Scientist: The target is an OmpH family outer membrane protein, possibly a single domain of it, and the binder is a 63-residue minibinder. These are the two starting sequences.

Target: MKNLFYIVVLLMAFTSCEKQAKIGFVDNGTLINDYQKKIDLEAKFQIKEQAFRKRFDSIDNAFQVEAQKFQAEANKMAPTTAQEKYQQLTQQRQMIDQQKQGEAQQFQQEFQTEIDTLIVAVKNFVKDYGKKNGYTYILGTSDAAATVLYGTEENDLTKIILEDLNAAAKK

Starting binder, the first reference: LDYLEEKSEKMAKIFEEFFKPFKKNAGGGGKNRPILQVMALFLQQFVSDMMVEKDFFKRRKYI

Predicted starting complex, target first:
């Protein structure tokens, strides 16, 4: 009877083993901001912004020269000639402003499209990491949604996933 | 930031130059008309530049 009792207790111990959830977490901000492709994207767009500013600064300086010339000479012009020159300057200013605003809007839309693509790629990478490593959940935390107030270092996957993410990046 | 500050300083310099001859021409009839016309063009440029800077400073927050 004692041996049967020990066998039953041992069998009950095996059948009482429940699946444990394997839960990790990542710092969303660190993961995206230290992603090399995001760093490269921002560097690319900073170059584009500098080129945009240089080009329109040159155009604006040329317009300023023409406007200042008009200011100095307009009182020596016939009234109709002065009005025609002012209309030309007004049209020229409007054309410059419209081109500048249109290109800036296109620039912002291009950046948003590329950053959205990178965010999706990071999310998919974390998903695949979780599947490959048997995670039930990988939680994202951020300043805006402080989902994780505390986790052990063993469950903080930020550094490991970031290293893998950047190793997989071609550039 | 430095670019926006540079644009603001340039506009402030234009205002100072504009105000000097405008003040001297007080009561002089149409002598200030070209100065006012050019000031209007530069104010239009300044407003447009602020709209452009707003577009450049838009950031998508993380998800």
């Amino acid at each position: 009877m004692k041996n049967l009792f020990y066998i039953v207790v041992l069998l009950m111990a095996f059948t009482s083993c429940e699946k444990q959830a394997k839960i990790g977490f990542v710092d969303n901000g660190t993961l995206i901001n230290d992603y090399q492709k995001k760093i490269d994207l921002e560097a690319k767009f900073q170059i584009k912004e500098q080129a945009f500013r240089k080009r329109f600064d040159s155009i604006d300086n040329a317009f300023q020269v023409e406007a200042q010339k008009f200011q100095a000479e307009a009182n020596k012009m016939a009234p109709t000639t002065a009005q025609e020159k002012y209309q030309q300057l007004t049209q020229q200013r409007q054309m410059i402003d419209q081109q500048k605003q249109g290109e800036a809007q296109q620039f912002q839309q291009e950046f948003q499209t590329e950053i959205d693509t990178l965010i999706v790629a990071v999310k998919n990478f974390v998903k695949d990491y979780g599947k490959k490593n048997g995670y039930t959940y990988i939680l994202g935390t951020s300043d805006a949604a402080a989902t994780v107030l505390y986790g052990t270092e063993e469950n903080d996957l930020t550094k490991i996933i970031l290293e893998d993410l950047n190793a997989a990046a071609k550039k | 930031l430095d670019y926006l500050e540079e644009k603001s300083e340039k506009m402030a310099k234009i205002f100072e130059e504009f105000f000097k001859p405008f003040k001297k021409n007080a009561g002089g009839g149409g002598k200030n008309r070209p100065i006012l016309q050019v000031m209007a063009l530069f104010l239009q440029q300044f407003v447009s530049d602020m709209m452009v800077e707003k577009d450049f400073f838009k950031r998508r927050k993380y998800i």

How does the starting design sit?

Colleague: It is modelled as two helices joined by a glycine-rich loop, lying against the target's long helices. Helix 2 does most of the work. Its Leu41 and Phe42 cover the target's Phe63, Ala67 and Leu89, while Phe56 meets the target's Phe52 and Phe107. Charged pairs surround that greasy strip: binder Asp49 with target Lys100, binder Glu53 with target Arg53, and, from helix 1, binder Lys7 with target Asp57 and Asp60. Everything here, poses and outcomes alike, is an in silico prediction taken from a model's scoring of the interface, not a measurement. Each trial edits the reference, which changes only when an edit is predicted to do better.

Scientist: What does Gly30Arg + Gln45Glu + Met51Lys do?

Colleague: It is computed to be strongly unfavorable, so the reference stays. Gln45 had been lying against the target's Asp60 and Arg93, with a hydrogen bond to Arg93; Gly30 and Met51 made only marginal contact, with Asn75 and Gln101. The model finds no reliable pose for the variant, so the contacts can't say which edit is responsible.

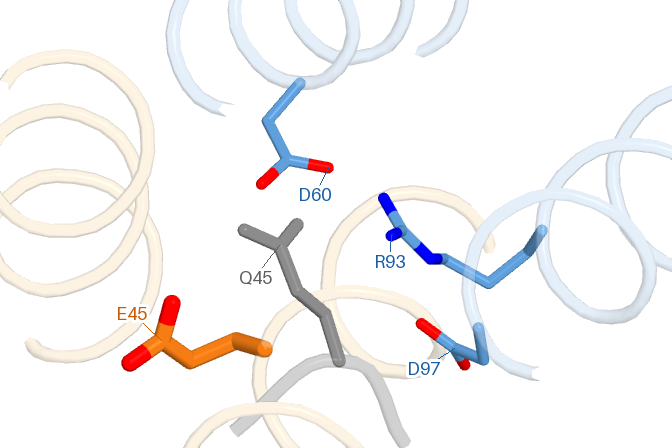
Gln45Glu laid onto the earlier pose, with the old side chain gray, the new one orange and the target's Asp60, Arg93 and Asp97 blue. Here and below, any dashes link polar atoms that lie close in one sampled model; only those that persist from model to model count as bonds in the text.

Scientist: And Phe42Met + Glu53Gly + Tyr62Phe?

Colleague: This is predicted to weaken binding greatly, and the reference is kept. Phe42 covered the target's Phe63, Gln64 and Ala67, Glu53 paired with its Arg53, and Tyr62 only grazed its Asn28. No dependable interface is modelled afterwards. Glycine has no charge to offer Arg53, which may be part of the loss.

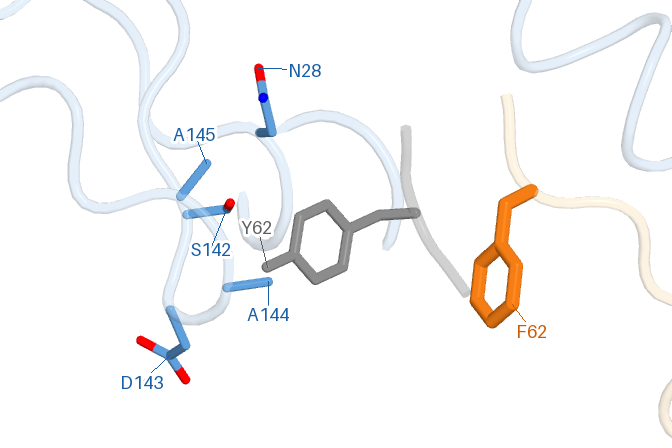
Tyr62Phe laid onto the earlier pose, near the target's Asn28, Ser142, Asp143, Ala144 and Ala145.

Scientist: Take Ile14Val + Gln45Asn + Asp49Gly + Arg60Phe. How does that fare?

Colleague: Computed to be highly unfavorable; the reference holds. Asp49 had a salt bridge with the target's Lys100, despite sitting near the like-charged Asp60, and Gln45 bonded to Arg93. Ile14 and Arg60 contributed little. The variant has no trustworthy pose, but glycine cannot replace Asp49's charge, a plausible contributor.

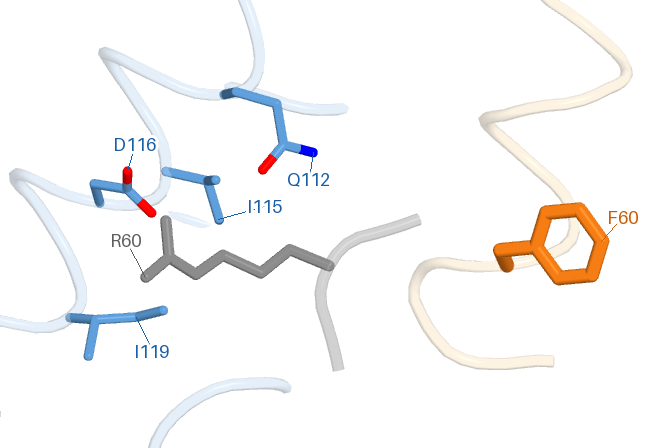
Arg60Phe laid onto the earlier pose, near the target's Gln112, Ile115, Asp116 and Ile119.

Scientist: What about Gly28Asn + Gly30Arg + Arg59Tyr + Tyr62Gln?

Colleague: This one is predicted to strengthen binding, and all four edits enter the reference. Arg59 had merely brushed the target's Glu42. Tyr59 lies on Phe45, Phe107 and Phe111, and its side chain bonds to the backbone of Gln46. Gln62 contacts Phe111 and bonds to Gln112, where Tyr62 had little to touch. Asn28 reaches nothing and Arg30 only skims Asn75 and Met77. Lys7 loses its bridge to Asp60, yet the sum is better, probably because an aromatic ring suits that phenylalanine cluster.

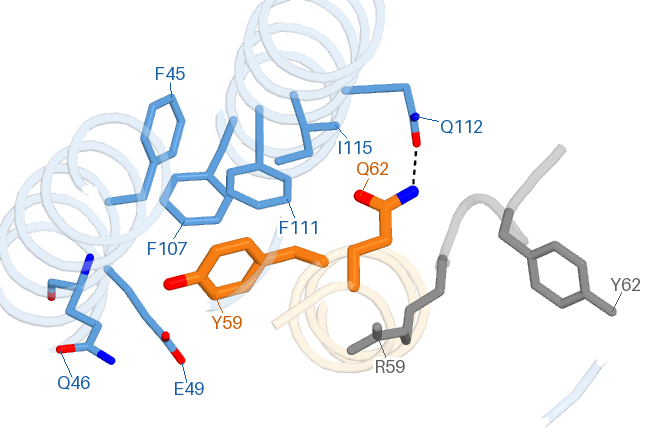
Arg59Tyr and Tyr62Gln, with the old binder laid onto the new pose, near the target's Phe45, Gln46, Glu49, Phe107, Phe111, Gln112 and Ile115.

Scientist: From that reference, how does Lys31Arg + Gln44Arg + Ser48Pro + Glu53Phe come out?

Colleague: It is predicted to weaken binding severely, so nothing carries over. Ser48 bonded to the target's Asp97 and Gln101, and Glu53 bridged its Arg53. Gln44 rested on Arg93, and Lys31 hardly met Asn75. The new pose is unreliable. Neither proline nor phenylalanine can supply the polar partners they replace, which may matter here.

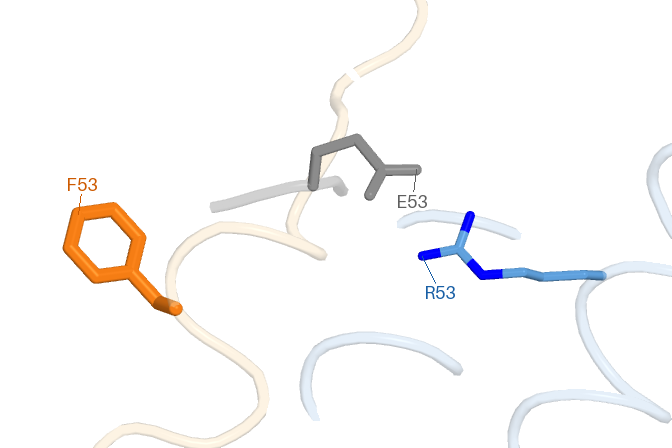
Glu53Phe laid onto the earlier pose, near the target's Arg53.

Scientist: Does Lys31Asn + Gln44Arg + Tyr59Trp change anything?

Colleague: It is computed to be neutral, and the reference stays. Trp59 keeps the target's Phe45, Phe107 and Phe111 and spreads onto Gln46 and Glu49. The tyrosine's side-chain bond to Gln46 goes, while residue 59's backbone now bonds to Gln108. Arg44 still lies on Arg93, and the backbone of Asn31 bonds to Asn75. One large aromatic seems to stand in for another.

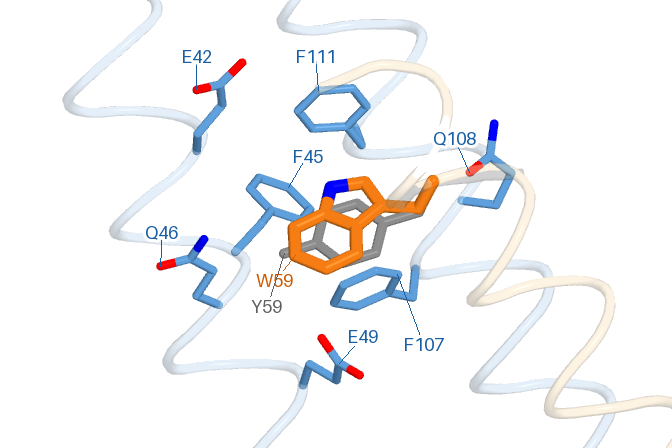
Tyr59Trp near the target's Glu42, Phe45, Gln46, Glu49, Phe107, Gln108 and Phe111.

Scientist: Now Ile14Leu + Phe18Glu + Val38His + Lys58Gln?

Colleague: Strongly unfavorable by prediction; the reference is unchanged. Phe18 touched the target's Gln71, Val38 sat on Ala67 and Gln71, and Lys58 lay along Gln108. Ile14 was marginal, near Gln64. No firm pose survives. Histidine is larger and more polar than valine, perhaps a poor match beside Ala67, but the trial doesn't isolate it.

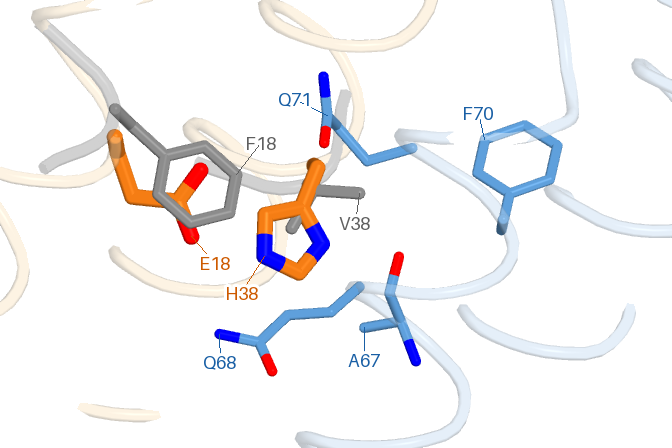
Val38His and Phe18Glu laid onto the earlier pose, near the target's Ala67, Gln68, Phe70 and Gln71.

Scientist: How about Gln37Tyr + Val52Met + Tyr59Leu + Gln62Trp?

Colleague: That is predicted to weaken binding, so the reference remains. Leu59 keeps the target's Phe45 and Phe111 but loses Phe107 and the bond to Gln46. Trp62 leaves Phe111 and Gln112 for Lys38, Ile115 and Ile119. Tyr37 holds Tyr86 but not Phe70, and Met52 gives up Gln101. Losing the aromatic ring at 59 may be one cause among the four edits.

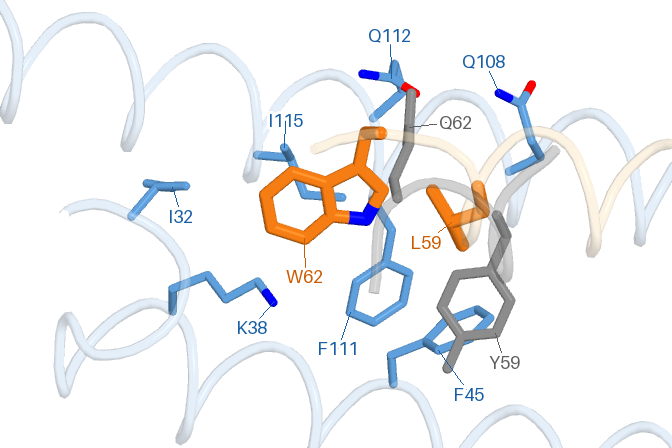
Tyr59Leu and Gln62Trp near the target's Ile32, Lys38, Phe45, Gln108, Phe111, Gln112 and Ile115.

Scientist: And Gln37Val + Gln44Trp + Arg60Asn?

Colleague: Computed to be very unfavorable, with the binder shifting in its pose; the reference stands. Trp44 actually gains contacts, with the target's Thr90 and Gln94 and a hydrogen bond to Asp97, besides Arg93. Val37 keeps Tyr86 but drops Phe70. Arg60 had bridged Glu49, and Asn60 reaches nothing. Uncharged asparagine can't form that salt bridge, a possible reason for the loss.

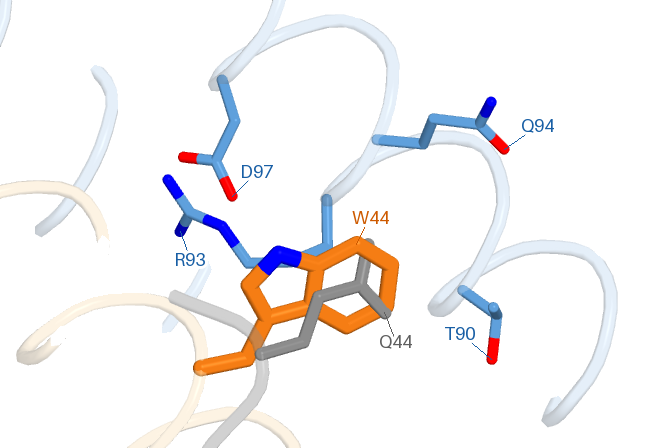
Gln44Trp near the target's Thr90, Arg93, Gln94 and Asp97.

Scientist: What is the effect of Arg30Gln + Ser48Thr + Lys54Ala?

Colleague: Essentially none: the trial is predicted neither to strengthen nor to weaken binding, and the reference is retained. Thr48 preserves the hydrogen bonds to the target's Asp97 and Gln101 and adds contact with Lys100. Gln30 still just grazes Asn75, and residue 54 touches nothing before or after. Threonine keeps serine's hydroxyl, which fits the unchanged bonds.

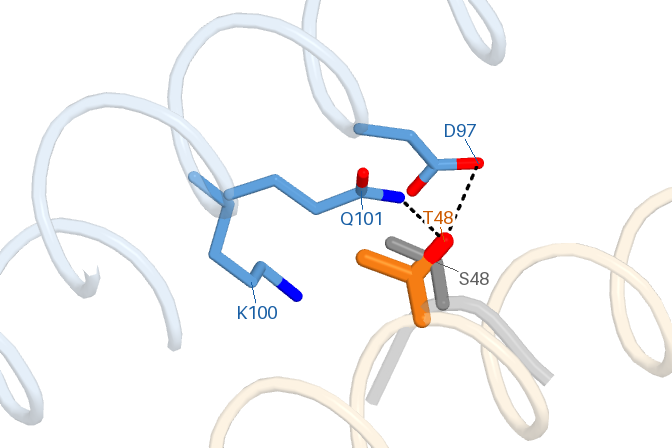
Ser48Thr near the target's Asp97, Lys100 and Gln101.

Scientist: Pro34Gln + Ala40Trp + Tyr59Phe?

Colleague: Neutral again by computation, and the reference is not replaced. Phe59 loses the side-chain bond to the target's Gln46 but keeps Phe45, Phe107 and Phe111, and its backbone bonds to Gln108. Gln34's side chain bonds to the backbone of Ala74 and Asn75, where Pro34 simply rested on Ala74. Trp40, like Ala40, only skims Tyr86. The ring at 59 appears to matter more than its hydroxyl.

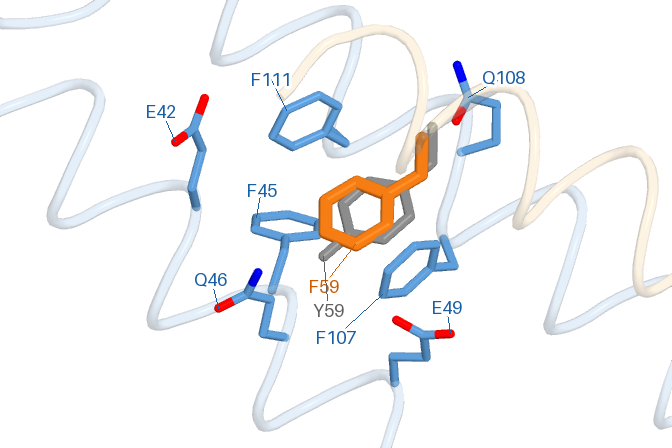
Tyr59Phe near the target's Glu42, Phe45, Gln46, Glu49, Phe107, Gln108 and Phe111.

Scientist: What happens with Lys31Tyr + Gln37Phe + Gln44Arg?

Colleague: It is computed to be unfavorable, leaving the reference as it is. Tyr31 settles on the target's Asn75, a small gain. Phe37 keeps Tyr86 but loses Phe70, Arg44 has only loose contact around Arg93, and Val38 comes away from Gln71. These changes are modest, and they don't clearly explain the drop.

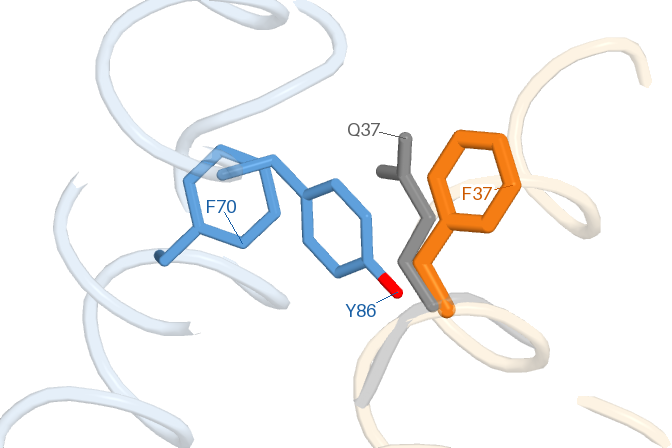
Gln37Phe near the target's Phe70 and Tyr86.

Scientist: Consider Leu41Phe + Gln44Tyr + Asp49Ile.

Colleague: Predicted to weaken binding by a large margin; the reference stays. Leu41 was nestled among the target's Phe63, Tyr86, Leu89 and Thr90, Gln44 lay on Arg93, and Asp49 bridged Lys100. The variant gives no reliable pose. Isoleucine has no charge for Lys100, a likely cost, though the bulkier Phe41 may contribute too.

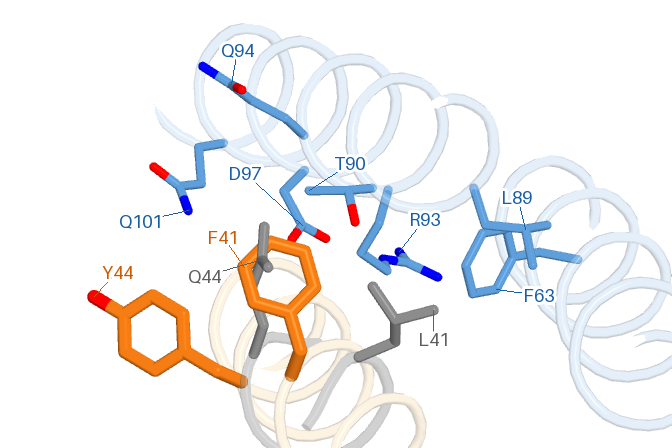
Leu41Phe and Gln44Tyr laid onto the earlier pose, near the target's Phe63, Leu89, Thr90, Arg93, Gln94, Asp97 and Gln101.

Scientist: Then Pro34Ala + Gln45Glu + Ser48Thr + Gln62Asn?

Colleague: Far less favorable by computation, so the reference is kept. Glu45 forms a salt bridge with the target's Arg93 and bonds to Gln64, though it sits near Asp60. Thr48 keeps Asp97 but loses Gln101. Asn62 still bonds to Gln112 but no longer covers Phe111, and Ala34 barely meets Ala74. The smaller side chains at 34 and 62 may cost packing, but the edits can't be separated.

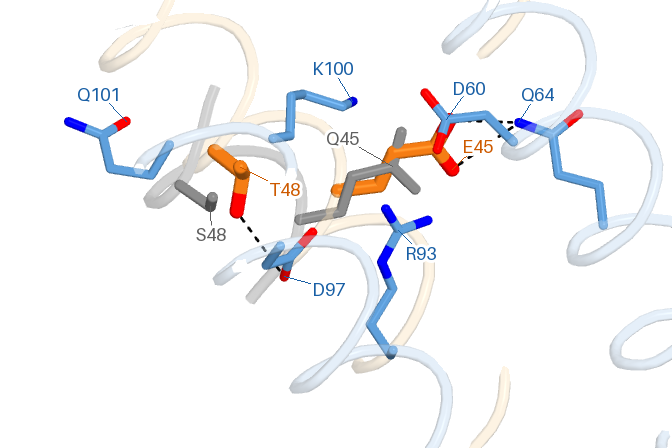
Gln45Glu and Ser48Thr near the target's Asp60, Gln64, Arg93, Asp97, Lys100 and Gln101.

Scientist: Where does Phe18Gln + Gln37Leu + Gln44Arg land?

Colleague: Level with the reference, which therefore stays. Gln18 exchanges Phe18's packing on the target's Gln71 for a hydrogen bond to it. Leu37 keeps Tyr86, adding a backbone bond, but loses Phe70. Arg44 remains on Arg93. A polar partner for Gln71 seems an adequate substitute for the ring.

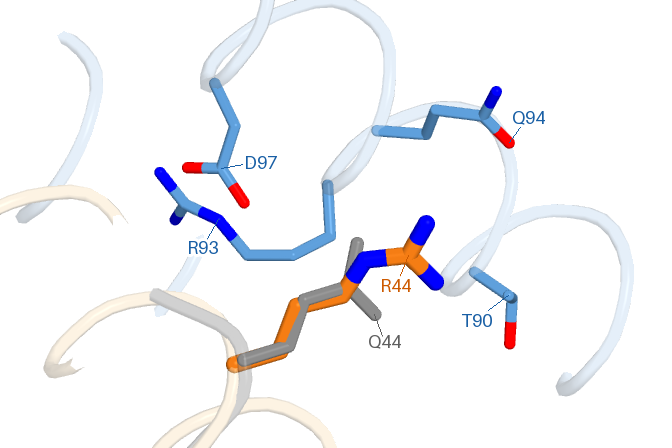
Gln44Arg near the target's Thr90, Arg93, Gln94 and Asp97.

Scientist: And Gln45Glu + Ser48Thr + Phe57Ile?

Colleague: This is predicted to strengthen binding, and the three edits join the reference. Glu45 gains a salt bridge with the target's Arg93 while tolerating nearby Asp60. Thr48 holds its bond to Asp97 and touches Lys100 and Gln101, though the bond to Gln101 goes. Residue 57 meets nothing in either version. The opposite charge facing Arg93 may help, but no trial tests it alone.

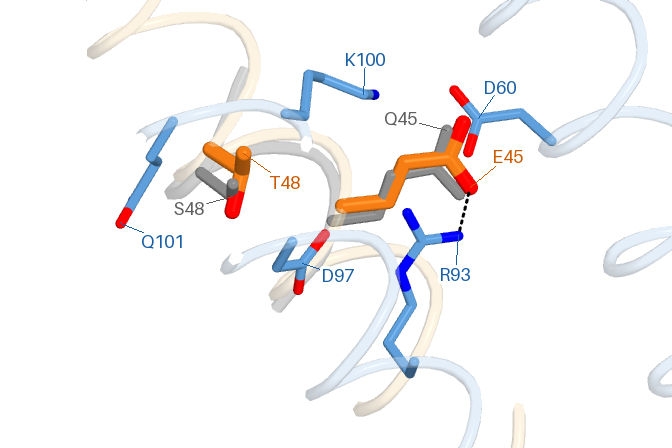
Gln45Glu and Ser48Thr near the target's Asp60, Arg93, Asp97, Lys100 and Gln101.

Scientist: Which design is best overall, and how does it compare with the start?

Colleague: It is this latest reference, carrying the edits at 28, 30, 59 and 62 plus those at 45, 48 and 57. It is computed to be far more favorable than the starting design.

Final binder: LDYLEEKSEKMAKIFEEFFKPFKKNAGNGRKNRPILQVMALFLQEFVTDMMVEKDFIKYRKQI

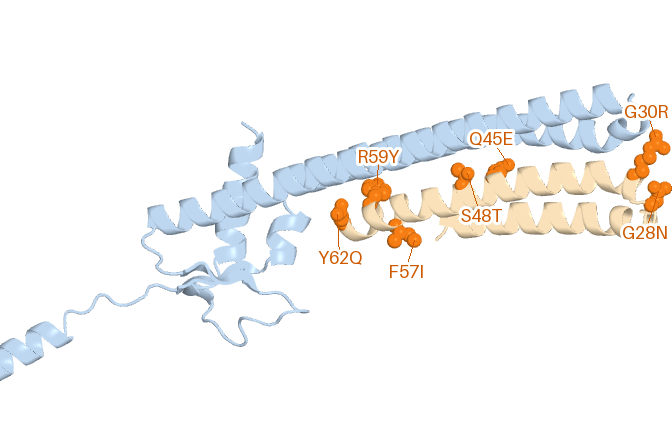
The whole final complex, target pale blue and binder pale orange, with side chains that differ from the start as orange spheres.

Scientist: So what does this target want from a binder?

Colleague: The predictions favor a greasy strip along helix 2, framed by matched charges. Leu41, Phe42, Val52 and Phe56 form the strip's core, with Val38 beside the target's Ala67. Replacements at 38, 41, 42 and 52 appear only in losing trials, always with other edits. Position 59 favors a large aromatic against Phe45, Phe107 and Phe111: tyrosine, tryptophan and phenylalanine all hold up, while leucine appears in a weaker combination.

Among the charges, keep an acid at 49 for Lys100 and at 53 for Arg53; each replacement there comes with a large predicted loss. Arg60, facing Glu49, looks worth keeping on thinner evidence. Glutamate at 45 can pair with Arg93, but its trials are mixed, so its value depends on its companions. At 48, a small hydroxyl side chain suits Asp97, and proline is best avoided. Gln62 suits Phe111 and Gln112 together.

Other positions look more forgiving: 18 accepts glutamine, and 44 accepts arginine in two neutral trials. What to avoid is stripping charge from the salt bridges or trimming the aromatic at 59. Since every trial combines edits, these remain leanings, not proofs.